The target is a PAS domain-containing protein from Rhodospirillales, possibly just one domain of it. The site is a stretch of surface where short helices and loops meet several strands, and the binder is a helical miniprotein of 84 residues.

Target sequence: MYSVTVTSDTAENQVSDTLPEQAEEHLKWAVRYWDEHRGHRAMPARGDVDPMDFPRLLPTTYLLERTPNDNFIVRVAGTRFREVYGREVTGEKISEFIPSDSGRDFHHDVELCCKHIGPVFRDGRANWRPSGVATRFQRVMLPLGDRDSFVDHLLGFAIFFDEDGVPEI

Starting design: SLEERYRKLAEHLKDQFFRELERIKEKYERKRGKGDGGPSPIEYFKELINLYDRYKRMFERLRELFDEDDFDFDDDDDLFPWFQ

The predicted pose of the binder on its target:
Amino acid sequence: MYSVTVTSDTAENQVSDTLPEQAEEHLKWAVRYWDEHRGHRAMPARGDVDPMDFPRLLPTTYLLERTPNDNFIVRVAGTRFREVYGREVTGEKISEFIPSDSGRDFHHDVELCCKHIGPVFRDGRANWRPSGVATRFQRVMLPLGDRDSFVDHLLGFAIFFDEDGVPEI
Amino acid sequence: SLEERYRKLAEHLKDQFFRELERIKEKYERKRGKGDGGPSPIEYFKELINLYDRYKRMFERLRELFDEDDFDFDDDDDLFPWFQ
Repeated sequence: MYSVTVTSDTAENQVSDTLPEQAEEHLKWAVRYWDEHRGHRAMPARGDVDPMDFPRLLPTTYLLERTPNDNFIVRVAGTRFREVYGREVTGEKISEFIPSDSGRDFHHDVELCCKHIGPVFRDGRANWRPSGVATRFQRVMLPLGDRDSFVDHLLGFAIFFDEDGVPEI
Repeated sequence: SLEERYRKLAEHLKDQFFRELERIKEKYERKRGKGDGGPSPIEYFKELINLYDRYKRMFERLRELFDEDDFDFDDDDDLFPWFQ
């Protein structure tokens, strides 16, 4: 199993069997959880994931579902996302995020995750809050699918940091 | 004491949380056995997120009410693993 670490606006993605050291421990745990539940397959099926296994991460959890037109729709978003985006994002297509730099990064990570068929981690900053203040975040995106070569869902967790660098989980 | 009052209130919230959690689990296990498409994993996710959010907010408010008394909340980790 290999994870891809994406650094915003830098030259190359880093591929490793672990997340970088600065990744929050809950995100490192999430990658191990994903790896355990895939067994010998390329990825777990959606049904192999149980939200009771990660209750402390639920506010930061998102679940995307692939549509027949190869877009993704937000089916589940923990309450942290409503707080950060200033609106409910459940039911939105990821293409609706693109006008912002953070939306383009999110869409890029979705495409990378689907092609890589493995975890994608990003440690970045973005201006998605209504205030316009740049917010540091760490995000992991985990592919799910019933068939080894076709991602039908994306499970993920995004931890946002306050102005003092303290993670808000 | 004030600490004892906090602990009694926190234990009541914990008990209520776990009762609601069991109700959700039973609801989705029963529907799975009916074979009619059962409860959606997405709806199960949503109910758990909502349950967690409600009780996290209640515990945060409870702690705020007692925060001025400078007692140690860390002893709650074993009682409330979901919220630490």

Every structure and outcome here comes from calculation, and none has been measured. Each variant is compared with the parent, the best design so far.

What happens with L21Y+F45I+R57L? In the starting binder, L21 rests on the target's M52, F45 sits among target P51, F54, T61 and V76, and R57 forms a salt bridge with target E83. Computed binding goes down, and the variant has no reliable placement on the target. Losing a broad ring and a charge pair could each be costly, as could the extra bulk beside M52.

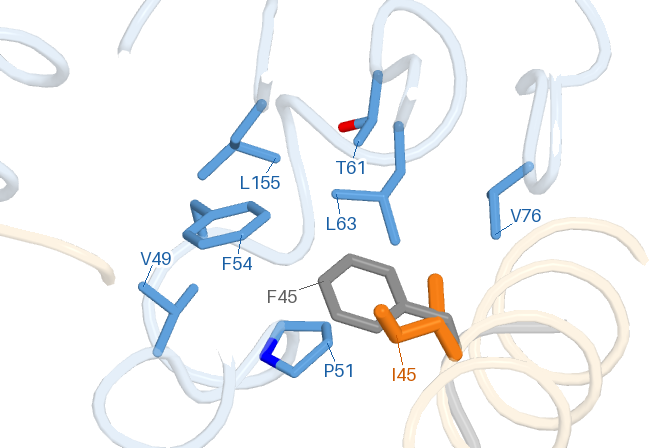
Binder F45I near target P51, F54, T61 and V76, with the old side chain gray, the new one orange and target residues blue. Here and below, any dashes link polar atoms that lie close in one sampled model; some don't hold up in repeat predictions, and the text doesn't count them.

How does I49K+W82M fare? Binder I49 lies against target L58 and G78, while W82 covers target M52 and P55. The pair is disfavored by the calculation, which settles on no clear binding mode. Lysine brings charge to a nonpolar contact and methionine offers less surface than tryptophan, so either may be responsible.

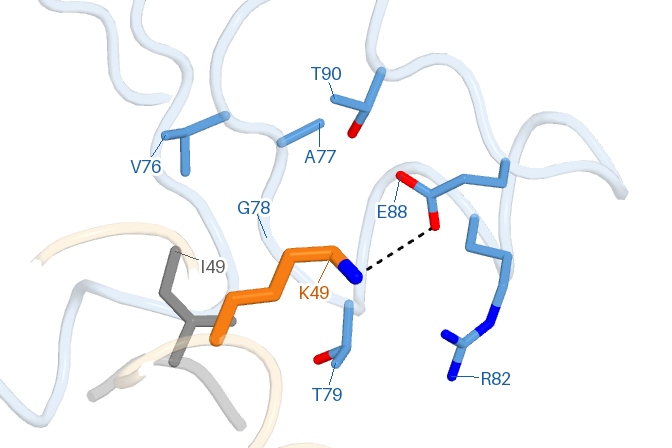
Binder I49K near target V76, G78, T79 and R82.

What about Y44R+L48Q+F80Q? Binder Y44 and L48 both touch target P51, L48 also reaches M52, and F80 has no lasting contact. These substitutions are predicted to destabilize the complex, leaving its geometry uncertain. Proline and methionine present greasy surfaces that probably make poor partners for arginine and glutamine.

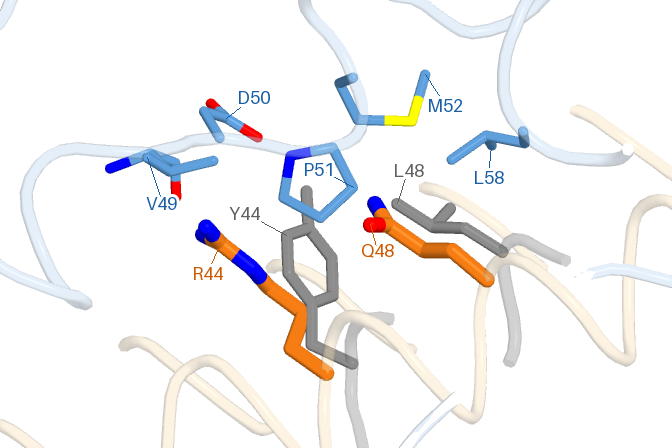
Binder L48Q and Y44R near target D50, P51 and M52.

Which way does F45L+D53H+R57N move the prediction? Along with the ring of F45 and the salt bridge of R57, it replaces binder D53, which hydrogen-bonds to target T79. It is predicted to impair binding, and no trustworthy arrangement emerges. Leucine may fill the ring's space incompletely, and asparagine cannot pair with target E83 as arginine does.

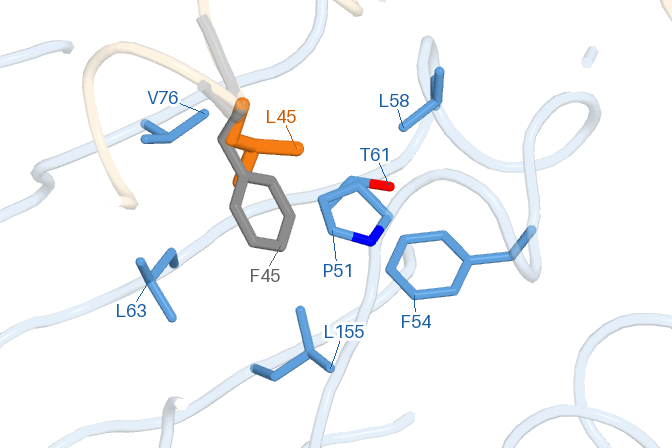
Binder F45L near target P51, F54, T61 and V76.

What if the ring changes places, as in F45L+I49F? Binder F45, beside target F54 and V76, becomes aliphatic, and I49, beside target L58 and G78, becomes aromatic. Computed binding falls, with no dependable fit. Both positions remain hydrophobic, which suggests that shape matters here as well as greasiness.

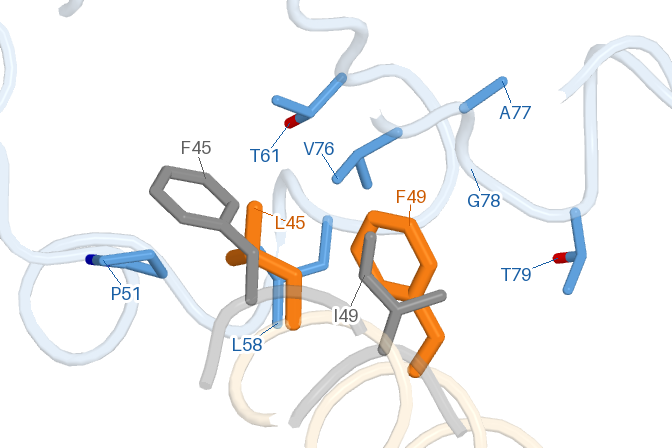
Binder I49F and F45L near target P51, L58, V76 and G78.

What does Y44W+R57L+P81D do? Binder Y44 leans on target P51, R57 pairs with target E83, and the backbone of P81 hydrogen-bonds to target R56. The calculation disfavors this variant and cannot place it with confidence. The missing salt bridge is one plausible cause, but the larger ring or the replaced proline could also contribute.

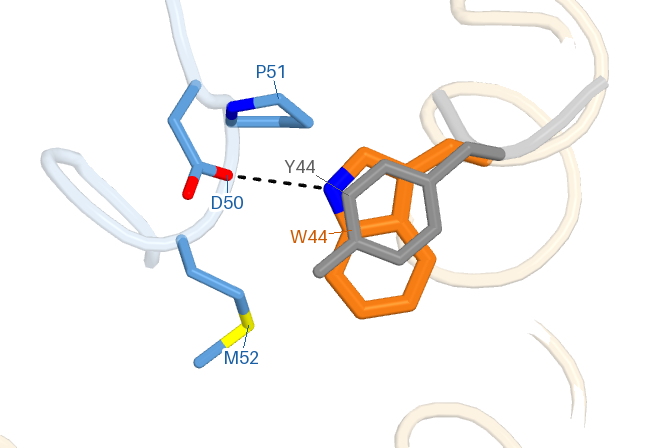
Binder Y44W near target D50, P51 and M52.

How does the complex respond to L21F+F45Y+I49A+R57A? The binder's L21 meets target M52, F45 and I49 lie on the patch around target F54 and L58, and R57 reaches target E83. The set is predicted to destabilize the complex, and the binder's position becomes unclear. The alanines give up packing and charge, while tyrosine may push a hydroxyl into surroundings that cannot satisfy it.

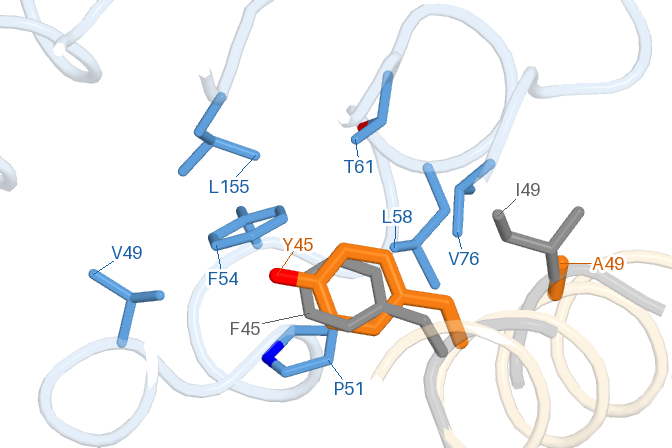
Binder F45Y and I49A near target P51, F54, L58 and V76.

And P41A+L48V+D53P+Q84N? Binder P41 touches target R46, L48 touches P51 and M52, D53 bonds to T79, and the backbone of Q84 bonds to R56. Computed binding is essentially unchanged, so the starting design remains the parent. V48 keeps leucine's partners, P53 lies on T79 without the hydrogen bond, and A41 and N84 only graze theirs. Elsewhere, binder Y44 gains a hydrogen bond to target D50 and F45 reaches target L63, while I49 leaves G78. Either the lost contacts matter little or the gains offset them.

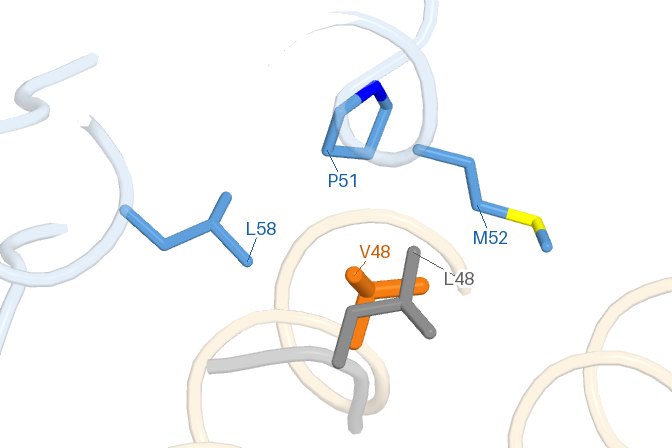
Binder L48V near target P51, M52 and L58.

What comes of I42N+F45Y+L48F+D53Y? Binder I42 rests on target R75, F45 and L48 share target P51, and D53 contacts target T79. Predicted binding is impaired, with no convincing docked structure. Enlarging several side chains on one helix face may crowd the interface, and asparagine gives up the nonpolar surface of I42.

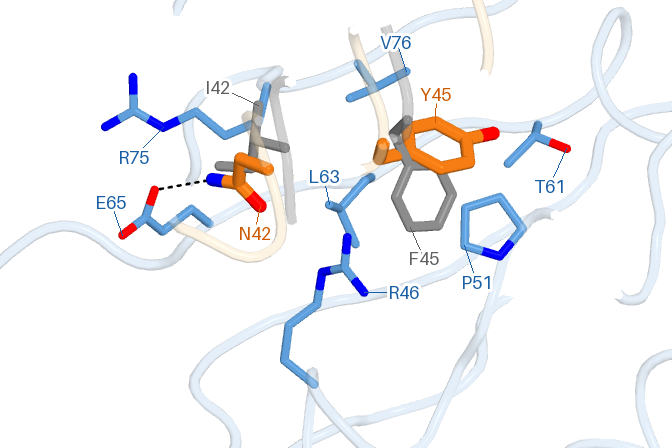
Binder F45Y and I42N near target P51, T61, R75 and V76.

What is the effect of F45I+K46N? Binder F45 nestles between target P51, F54, T61 and V76, whereas binder K46 only brushes target R75. Computed binding drops, and again no placement is reliable. Since the lysine makes so little contact, the loss of the ring is the likelier cause, although the variant does not isolate it.

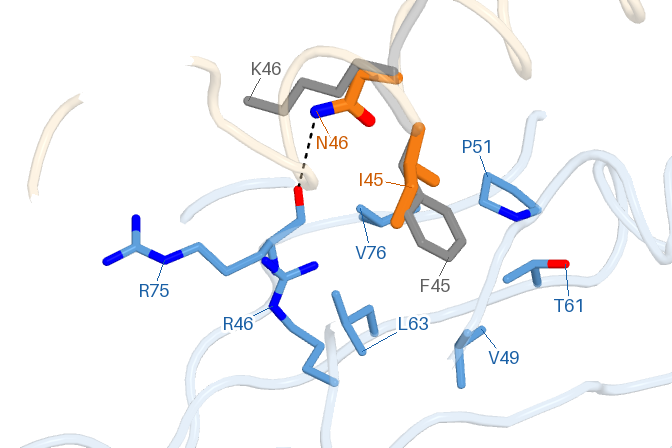
Binder F45I and K46N near target P51, T61, R75 and V76.

Where does G37E+P41Y lead? Binder G37 has no regular partner, and P41 sits against target R46. The pair is predicted to improve binding greatly, and this variant becomes the parent. Y41 still lies on R46 and now hydrogen-bonds to the backbone of target R46 and V49, while E37 only skims R46. Binder I42 also gains target V76, F45 gains L63, and Y44 bonds to D50. The contacts point to tyrosine, whose ring can cover the arginine while its hydroxyl reaches the main chain, but the glutamate may share the credit.

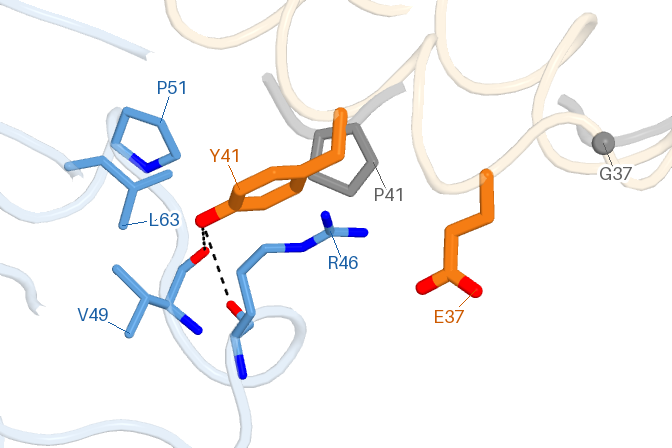
Binder P41Y and G37E near target R46, V49 and P51.

How does this parent take F45L+L48E+Q84M? Binder F45 now includes target L63 among its partners, L48 covers target P51 and M52, and Q84 hardly meets target R56. Computed binding goes down sharply, and the model loses any well-defined fit. Shrinking the ring while placing a carboxylate on a nonpolar surface probably undermines the middle of the interface.

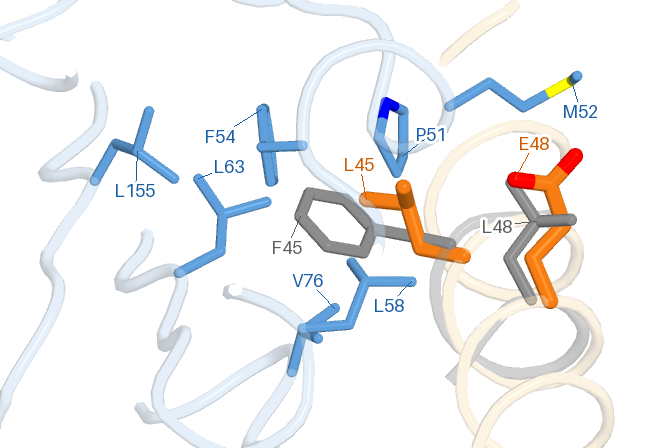
Binder F45L and L48E, with the variant laid onto the parent's pose, near target P51, M52, F54 and L63.

What follows from G38E+P39E+P81R? In the parent, binder G38 just grazes target R46, and neither P39 nor P81 holds a steady contact. The variant is favored by the calculation, and all three substitutions are carried forward. E38 forms a salt bridge with target R46 and a hydrogen bond with H153, E39 pairs with target R75, and binder I42 packs against R75. Matching these arginines with acids probably outweighs the like charges now close together: binder E38 by target E65, and binder R81 by target R56.

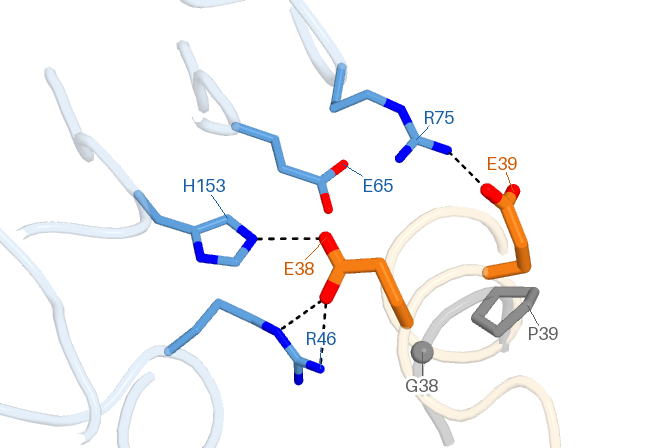
Binder G38E and P39E near target R46, E65, R75 and H153.

What does the calculation make of F18L+Y44F+N50E+D53H? Binder Y44 bonds to target D50 and rests on P51, D53 now simply lies against target T79, and F18 and N50 have no lasting partners. Computed binding goes up, making this the new parent. F44 gives up the hydrogen bond but covers both P51 and M52, H53 stays on T79, E50 lightly touches target R82, and L18 remains without contact. Binder F45 extends to target L58, while Y52 shifts from L58 to R56 and P59. Better nonpolar packing may explain the gain, though no single substitution can be credited. D53H also appeared in a disfavored variant, so its companions there may have done the damage.

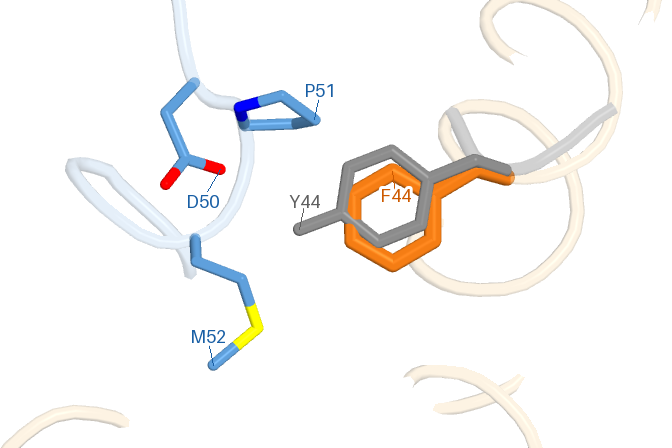
Binder Y44F near target D50, P51 and M52.

How does Q16D+Y52G+F71K+D78A turn out? Binder Y52 spreads over target P55, R56 and P59, D78 scarcely reaches target M52, and Q16 and F71 make no steady contact. The combination is predicted to impair binding, so the parent stays. None of the new residues holds on to the target. Binder K25 and W82 also lose target M52, while R81 shifts onto target P55. Glycine removes a broad packing surface and tends to loosen a helix, making Y52G the leading suspect.

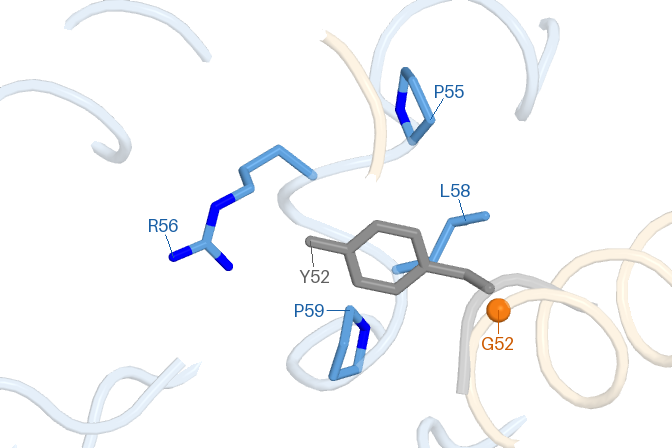
Binder Y52G near target P55, R56, L58 and P59.

The best design overall carries G37E+P41Y, G38E+P39E+P81R and F18L+Y44F+N50E+D53H. Its computed binding is far better than that of the starting design, and its interface is predicted with confidence.

Final design: SLEERYRKLAEHLKDQFLRELERIKEKYERKRGKGDEEESYIEFFKELIELYHRYKRMFERLRELFDEDDFDFDDDDDLFRWFQ

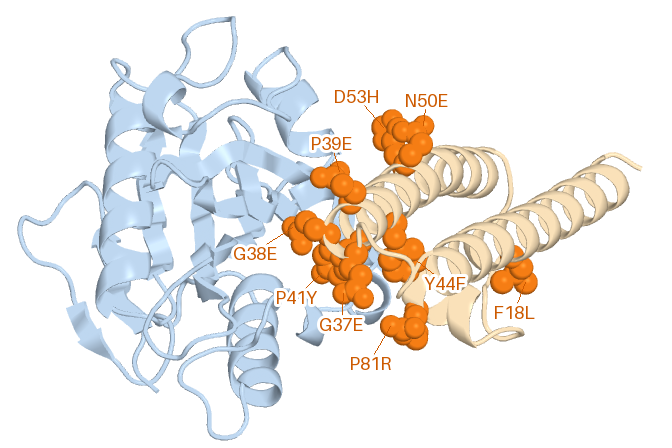
The whole final complex, with the target pale blue, the binder pale orange and side chains that differ from the start as orange spheres.

For this target, the predictions favor a binder helix with a closely fitted nonpolar face. At its center is binder F45, against target P51, F54, L58, T61, L63 and V76. Around it, F44 and a modest aliphatic residue at 48 cover target P51 and M52, I42 meets R75 and V76, and I49 meets L58 and G78. Aromatic Y52 and W82 extend the cover over target P55. At one end, the predictions favor tyrosine at binder 41 to reach the target's backbone, and acids at 38 and 39 for target R46 and R75. At the other, they keep binder R57 opposite target E83, while position 53 tolerates several shapes.

The calculations argue against polar or charged side chains at binder 48 and 49, and against stripping the ring from 52. Every variant replacing F45 or R57 is disfavored too, though always in company with other substitutions. The predicted gains come from keeping that core and adding complementary contacts around its rim.